Antibody Fv variants against a KTSC domain-containing protein

The target was a KTSC domain-containing protein from the Sinorhizobium/Ensifer group: MRILRSSAILDSSAIHEVRYDVPRRTLSVWFLGNRRPYHYLDVPEEVYEELLHADSAGNYFNRHIRHHYGFLH

The starting Fv, with heavy (HC) and light (LC) chains each numbered sequentially, was: VH: QVQLVQSGAEVKKPGASVKVSCKASGYLYRFSAIHWVRQAPGQGLEWMGRINLYDGMTKYAPRLQDRVTMTRDTSTSTVYMELSSLRSEDTAVYYCARLRDAKRVYWGQGTTVTVSS VL: DVVMTQSPLSLPVTLGQPASISCKSSQSLIDPPGDSMLNWFQQRPGQSPRRLIYEASKRASGVPDRFSGSGSGTDFTLKISRVEAEDVGVYYCMQRGRSLITFGQGTRLEIK

This is the structural model for those sequences.
Amino acid sequence: MRILRSSAILDSSAIHEVRYDVPRRTLSVWFLGNRRPYHYLDVPEEVYEELLHADSAGNYFNRHIRHHYGFLH
Amino acid sequence: QVQLVQSGAEVKKPGASVKVSCKASGYLYRFSAIHWVRQAPGQGLEWMGRINLYDGMTKYAPRLQDRVTMTRDTSTSTVYMELSSLRSEDTAVYYCARLRDAKRVYWGQGTTVTVSS
Amino acid sequence: DVVMTQSPLSLPVTLGQPASISCKSSQSLIDPPGDSMLNWFQQRPGQSPRRLIYEASKRASGVPDRFSGSGSGTDFTLKISRVEAEDVGVYYCMQRGRSLITFGQGTRLEIK
């Protein structure tokens, strides 16, 4: 079965929840303290998978996502 | 240290196509995108689009999407920008660049494309 | 898409005097950590652009401290505290926080 969307609650001091839409290649990130997600565009699925398995989701985001993809809010 | 080295100047007739190459040397993060920006004589910078080196996915500026094609060759770390149905207003310097990075922004040296004599 | 508007478009300045360039975006450029995704570039005559400022206020490596950036959200300013002859060129703001990358129109700085 093909997974078209995936989500996870993270144990992170900066990021509460992420969701990934495979067909749209969109990573949605709910930051702690923010009610609406930020939608990062054209993100490879492998980057989402690396975020999920990172020792620190916040550090991974800052190094590999924050500056590399445009976002909608 | 990344260097972006572009192919040489081109002279084309209206209606033709041009394909400009951009070779990356040095360390480049595997999920990097390479952007193309052009500048007509005396004019400002115009973003044309970008290609992701990892998966080859592209995004083009809406004004150009019908005429521009970007491709990559991972074995040579080279990206290509092809612009078809050339017009005189396509005369410009064409740059490849890495733009979406906090600290490591790089520009190629530019490739002059002249349409018509 | 996000429209970037610079003013002035032409900026004649006396050597040694300050210069100030405004850039306004049609949408906020603030990301979740709170920085603005706004760059300033300098293009000297005949050269590729060079980045001066990133995240609205942070100087890129090798950029003299007479260049400073300020502002947040939608309103940004590039300042040169004391203009030198080598500063002649065109200055562009660029946003990279939204779906497409967009540049301001450019500000041509000249010594009068």
């Amino acid at each position: 079965m093909r997974i078209l969307r995936s989500s996870a609650i993270l144990d992170s001091s900066a990021i509460h929840e992420v969701r990934y839409d495979v067909p749209r290649r969109t990573l949605s990130v709910w930051f702690l303290g923010n009610r609406r997600p930020y939608h990062y565009l054209d993100v490879p699925e492998e980057v989402y998978e690396e975020l999920l398995h990172a020792d620190s989701a916040g550090n991974y985001f800052n190094r590999h996502i924050r500056h590399h993809y445009g976002f909608l809010h | 240290q990344v260097q972006l080295v572009q192919s040489g100047a081109e002279v084309k007739k209206p209606g033709a196509s041009v394909k400009v190459s951009c070779k990356a040397s040095g360390y480049l993060y595997r999920f990097s995108a390479i952007h193309w920006v052009r500048q007509a004589p005396g004019q400002g910078l115009e973003w044309m689009g970008r290609i992701n080196l990892y998966d080859g996915m592209t995004k083009y500026a809406p004004r150009l999407q019908d005429r521009v094609t970007m491709t990559r060759d991972t074995s040579t770390s080279t990206v290509y920008m092809e612009l078809s149905s050339l017009r005189s207003e396509d005369t410009a310097v064409y740059y490849c660049a890495r733009l979406r990075d906090a600290k490591r922004v790089y520009w190629g040296q530019g490739t002059t494309v002249t349409v018509s004599s | 898409d996000v429209v970037m508007t610079q003013s002035p478009l032409s900026l004649p300045v006396t050597l040694g005097q300050p210069a100030s360039i405004s850039c306004k975006s049609s949408q906020s450029l603030i990301d979740p950590p709170g920085d603005s995704m706004l760059n300033w570039f300098q293009q000297r005559p005949g050269q590729s652009p060079r980045r001066l400022i990133y995240e609205a206020s942070k100087r890129a490596s090798g950029v003299p401290d007479r260049f400073s950036g300020s502002g947040s959200g939608t309103d940004f300013t590039l300042k040169i505290s004391r203009v030198e002859a080598e500063d002649v060129g065109v200055y562009y703001c660029m946003q990279r926080g939204r779906s497409l990358i967009t540049f301001g129109q450019g500000t041509r700085l000249e010594i009068k």

All structures and effects on binding described here were computed, and none was measured.

In round 1, LC p.Gly97Ala, in CDR-L3, was predicted to be advantageous. The starting Fv could not be placed reliably on the target, whereas in the variant Ala97 lay against target Phe71 and formed a backbone-to-backbone hydrogen bond with it. Alanine is less flexible than glycine and may have steadied this pairing while adding little bulk. The variant became the template for further substitutions.

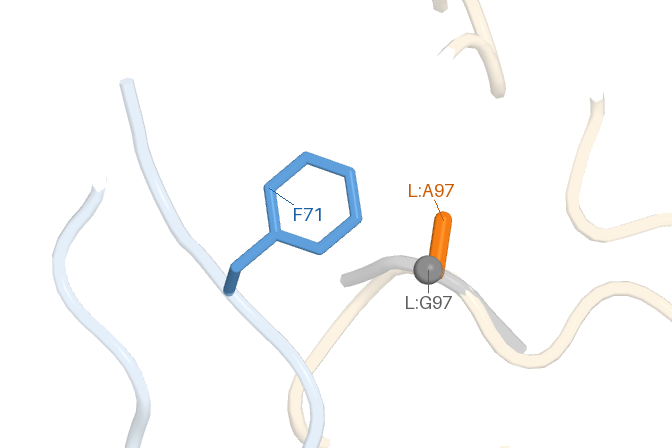
LC p.Gly97Ala beside target Phe71, with the old side chain in gray, the new one in orange and target residues in blue. The close-ups each come from a single predicted structure, whose polar contacts are dashed; only those that persist from model to model count as bonds in the text.

In round 2, HC p.Arg100Lys, in CDR-H3, ranked lower than the template. Arg100 had rested against target His68 and made a backbone hydrogen bond to it; with lysine, the binding mode was uncertain. Since the charge was conserved, arginine's reach or flat guanidinium group probably mattered. Arg100 was retained.

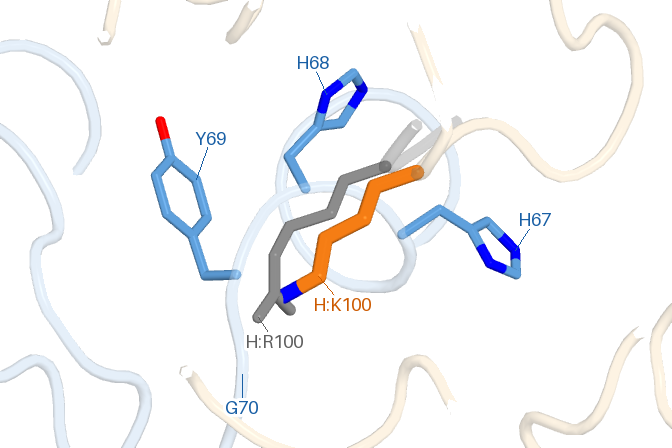
HC p.Arg100Lys with target His67, His68, Tyr69 and Gly70.

Round 3 combined LC p.Gly34Thr and LC p.Arg98Tyr, and predicted binding was much weaker. Gly34, in CDR-L1, had only grazed target Arg66, and Arg98, in CDR-L3, had made marginal contact with target Gly70, Phe71 and Leu72. The variant gave no dependable complex and was dropped. Such light contacts did not explain the loss, and neither substitution could be blamed individually.

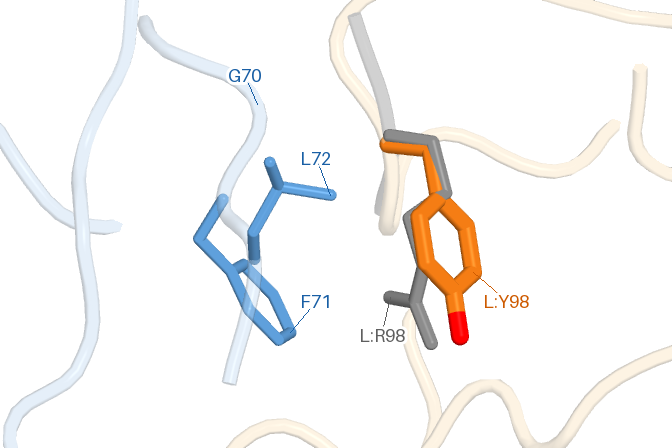
LC p.Arg98Tyr, overlaid on the template's pose, with target Gly70, Phe71 and Leu72.

In round 4, HC p.Tyr29Trp, in CDR-H1, was predicted to be tolerated, with little change in rank. Tyrosine had both contacted and hydrogen-bonded to target His64. Tryptophan lost the bond but lay against target His68 as well as His64, so its broader ring may have compensated. The template kept tyrosine.

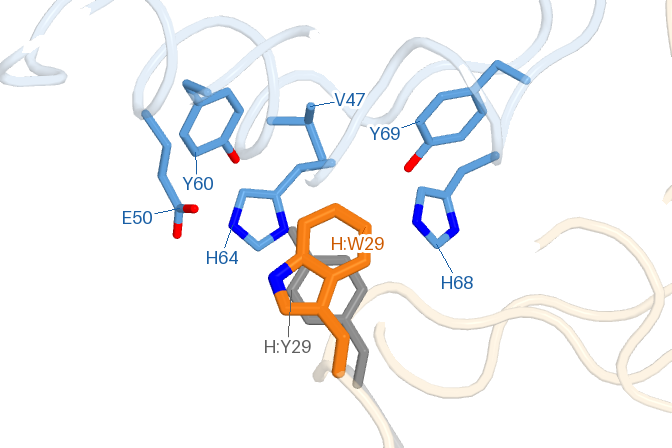
HC p.Tyr29Trp with surrounding target residues, including Tyr60, His64 and His68.

In round 5, HC p.Tyr54His, in CDR-H2, left predicted affinity about the same. Both rings sat against target Glu46, and histidine added a hydrogen bond to it. That bond may only have repaid the cost of displacing water from the polar groups. The substitution was not carried forward.

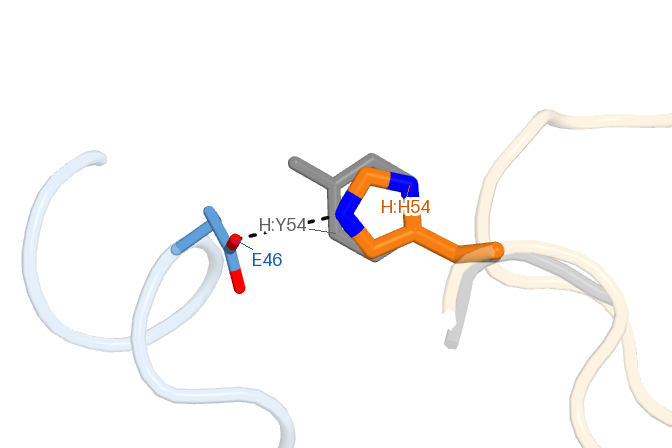
HC p.Tyr54His beside target Glu46.

Round 6 paired LC p.Asp31Gln with LC p.Arg98Trp and was predicted to be severely damaging. Asp31, in CDR-L1, had formed a salt bridge with target Arg66 and packed against Arg66 and Phe71, while LC Arg98 had merely brushed the target. The variant could not be positioned with confidence and was set aside. Loss of the negative charge was a plausible cause, although the bulky tryptophan could also have contributed.

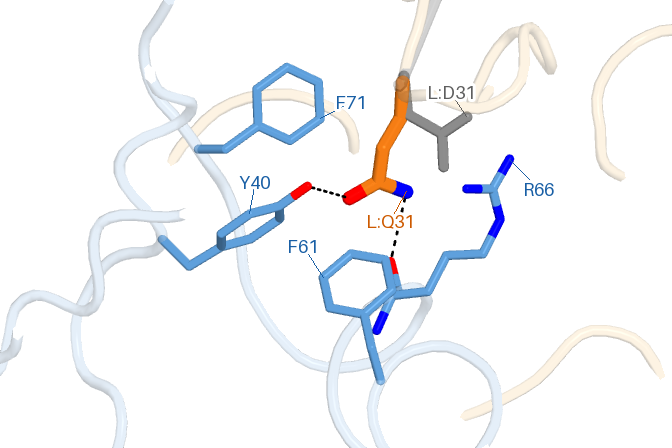
LC p.Asp31Gln with target Tyr40, Phe61, Arg66 and Phe71.

In round 7, LC p.Asp31Trp ranked far lower than the template. No reliable complex emerged, showing that a change at this position alone could disrupt the model. Tryptophan could not reproduce the salt bridge to target Arg66 and may have crowded the space beside target Phe71. Aspartate stayed.

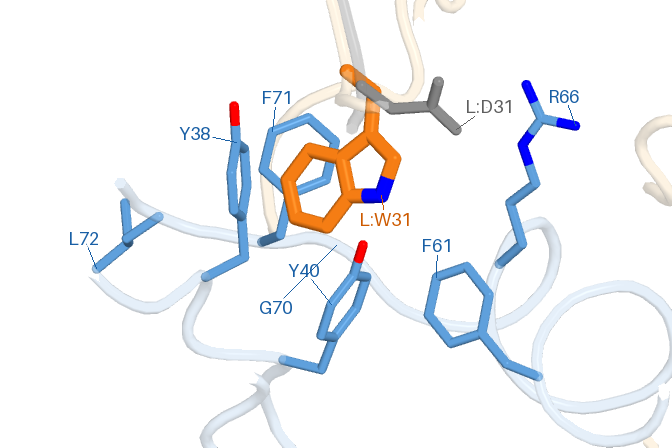
LC p.Asp31Trp, overlaid on the template's pose, with target residues including Tyr40, Arg66 and Phe71.

In round 8, with HC p.Arg30Thr in CDR-H1, predicted affinity was lower. Arg30 had formed a salt bridge with target Glu50, and the variant had no well-defined placement. Short, neutral threonine presumably could not replace that charge pairing, and the template was unchanged.

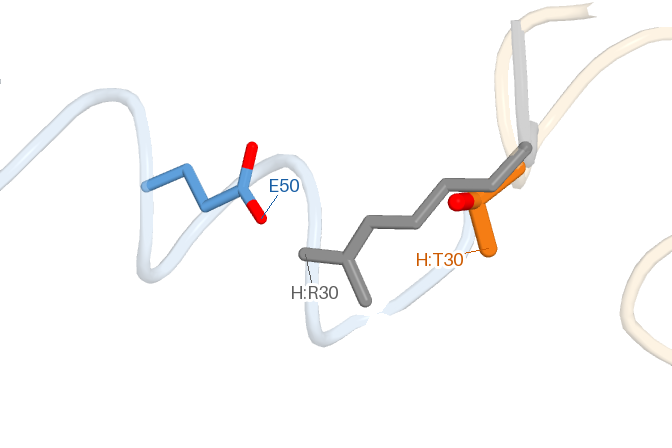
HC p.Arg30Thr beside target Glu50.

In round 9, LC p.Asp31Tyr was predicted to destabilize the complex greatly. The binding mode was again unresolved, and the variant was discarded. Glutamine, tryptophan and tyrosine all enlarged this residue and removed the charge facing target Arg66, suggesting a preference for a short acidic side chain.

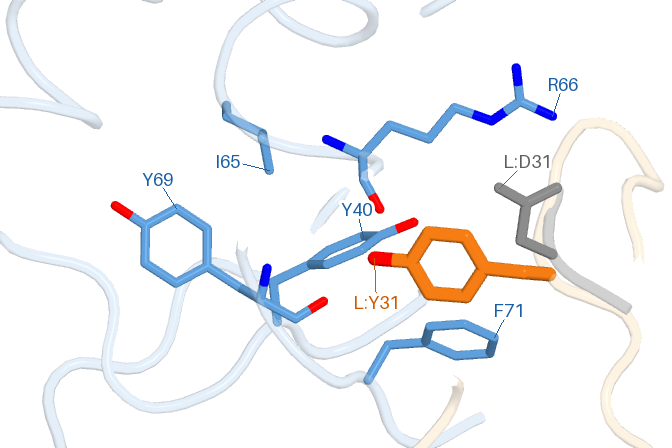
LC p.Asp31Tyr, overlaid on the template's pose, with target residues including Ile65, Arg66 and Phe71.

In round 10, HC p.Met57Phe, in CDR-H2, was predicted to stabilize the complex. Methionine had contacted target Arg25, and phenylalanine extended the contact to target Asp42. HC Lys59 also gained a salbridge-forming position beside Asp42 and paired with its charge, while HC Arg50 ceased to pack against that residue. A flat aromatic ring suits an arginine neighbor, and this, with the new charge pair, may account for the gain. This variant became the template.

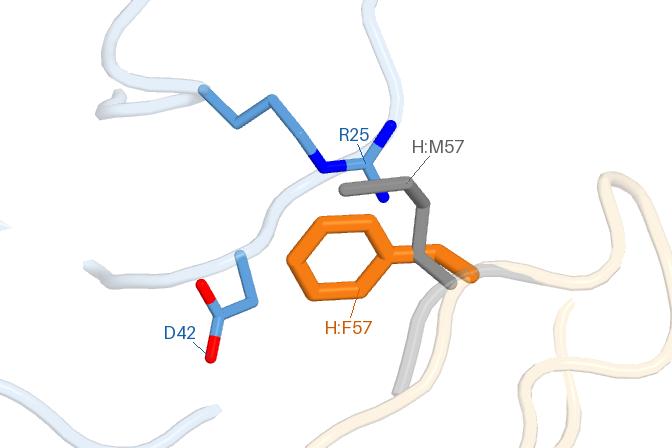
HC p.Met57Phe with target Arg25 and Asp42.

In round 11, LC p.Pro32Ile, in CDR-L1, gave much weaker predicted binding. Isoleucine lay against target Phe31 and Tyr38 just as proline had, although elsewhere HC Phe31 lost contact with target Pro44. The local contacts did not explain the result; proline's constrained backbone may have helped to shape the loop. It was retained.

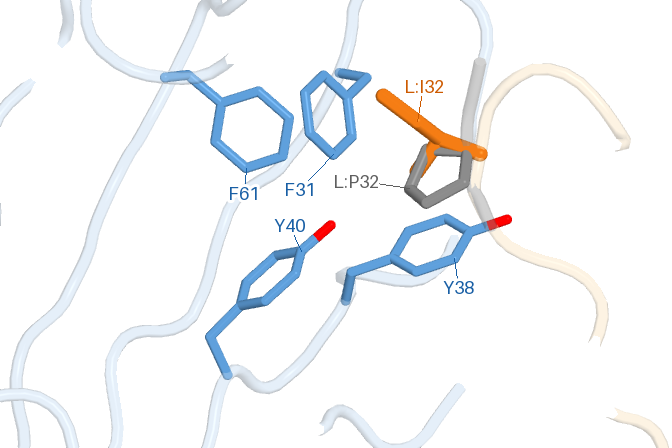
LC p.Pro32Ile with target Phe31, Tyr38, Tyr40 and Phe61.

In round 12, HC p.Arg100Tyr was predicted to be damaging. In this template, arginine contacted target His68 and Tyr69 and made a backbone hydrogen bond to His68. Tyrosine met target His67 and His68 without that bond, and LC Arg96 lost a hydrogen bond to His67. Taken with round 2, this suggested that neither positive charge nor a flat side chain alone could replace arginine, which remained in place.

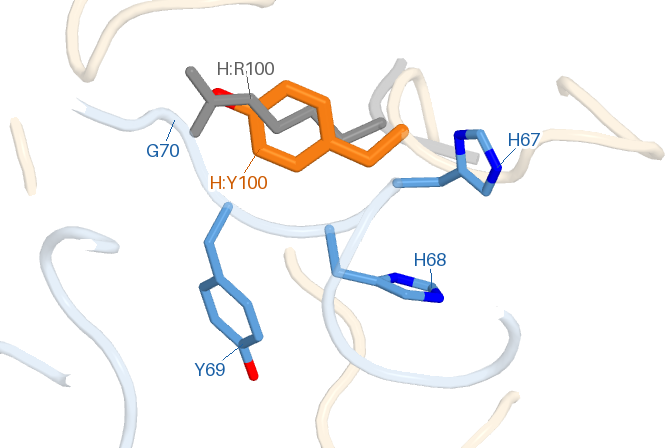
HC p.Arg100Tyr with target His67, His68, Tyr69 and Gly70.

Round 13 combined HC p.Asn52Met and LC p.Pro33Tyr, and predicted affinity was much higher. In CDR-H2, Asn52 had scarcely reached target Pro44, whereas methionine packed against it. In CDR-L1, Pro33 had contacted target Arg66, and tyrosine reached target Phe31 and Phe61 as well. HC Arg50 regained its packing against target Asp42, and LC Pro32 gained contact with target Tyr40. Both substitutions plausibly covered more nonpolar surface, but their contributions were not separated. Both entered the template.

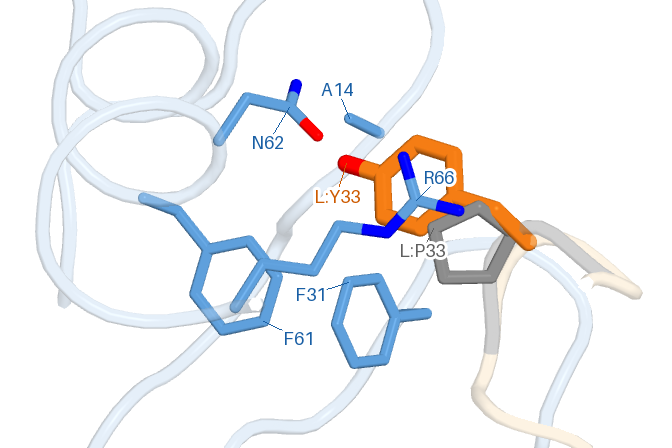
LC p.Pro33Tyr with target residues including Phe31, Phe61 and Arg66.

In round 14, LC p.Ala97Leu ranked far lower. Leucine still touched target Phe71, but the backbone pairing was gone. LC Pro32 lost contact with target Tyr40, and LC Arg96 lost a hydrogen bond to target His67. A new hydrogen bond from HC Tyr54 to target Glu46 and packing of LC Arg98 against target Leu72 did not compensate. The larger side chain probably shifted the loop, so alanine, which was kept, appeared to balance restraint and size.

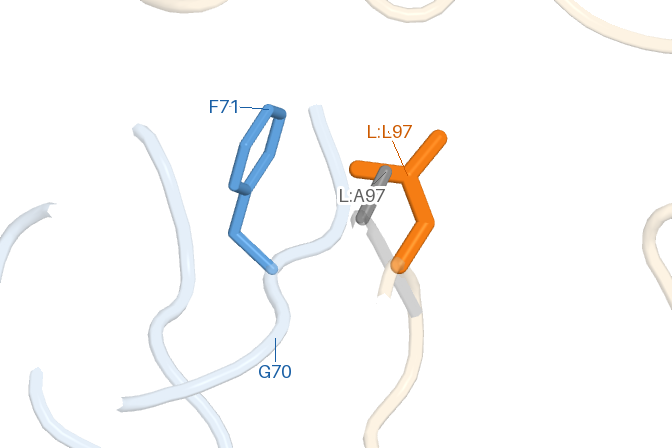
LC p.Ala97Leu with target Gly70 and Phe71.

Round 15 paired HC p.Tyr29Ser with LC p.Asp35Thr, and predicted binding was weaker. Serine lost tyrosine's hydrogen bond and packing with target His64 and made no persistent contact. In CDR-L1, the salt bridge from Asp35 to target Arg66 gave way to a hydrogen bond from threonine. HC Phe31 also parted from target Pro44. In exchange, target Glu46 gained a salt bridge from HC Arg30 and a hydrogen bond from HC Tyr54, and LC Met37 met target His67. The missing ring, the missing charge or both may have outweighed these gains, and neither substitution was adopted.

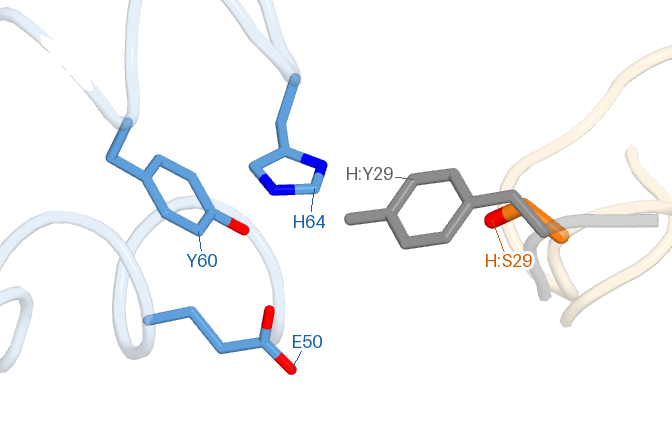
HC p.Tyr29Ser with target Glu50, Tyr60 and His64.

The best design was the template from round 13, carrying HC p.Asn52Met, HC p.Met57Phe, LC p.Pro33Tyr and LC p.Gly97Ala. It ranked far higher than the starting Fv and had a confidently modelled interface. Its sequence was: VH: QVQLVQSGAEVKKPGASVKVSCKASGYLYRFSAIHWVRQAPGQGLEWMGRIMLYDGFTKYAPRLQDRVTMTRDTSTSTVYMELSSLRSEDTAVYYCARLRDAKRVYWGQGTTVTVSS VL: DVVMTQSPLSLPVTLGQPASISCKSSQSLIDPYGDSMLNWFQQRPGQSPRRLIYEASKRASGVPDRFSGSGSGTDFTLKISRVEAEDVGVYYCMQRARSLITFGQGTRLEIK

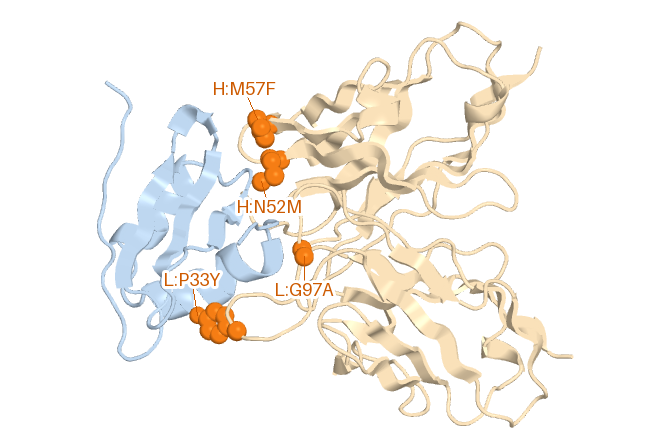
The whole final complex, with the target in pale blue, the binder in pale orange and side chains that differ from the start as orange spheres.

On the light chain, the predictions favored acidic residues facing target Arg66, clearly at LC Asp31 and less certainly at LC Asp35. They favored proline at LC 32 against target Phe31, Tyr38 and Tyr40, and a small alanine at LC 97 for backbone pairing with target Phe71. An aromatic LC Tyr33 near target Phe31 and Phe61 and a nonpolar HC Met52 on target Pro44 were favored as a pair.

Elsewhere on the heavy chain, they favored arginine at HC 30 opposite target Glu50 and at HC 100 against target His68, and phenylalanine at HC 57 beside target Arg25 and Asp42. HC 29 and HC 54 each tolerated another aromatic ring. The modelled interface also included salt bridges from HC Arg50 and Lys59 to target Asp42 and from HC Asp55 to target Arg25, and hydrogen bonds from LC Glu55 and Arg96 to target His67, although these positions were not varied. The predictions argued against large neutral residues at LC 31, replacing LC Pro32, adding bulk at LC 97 or giving up HC Arg30 or Arg100.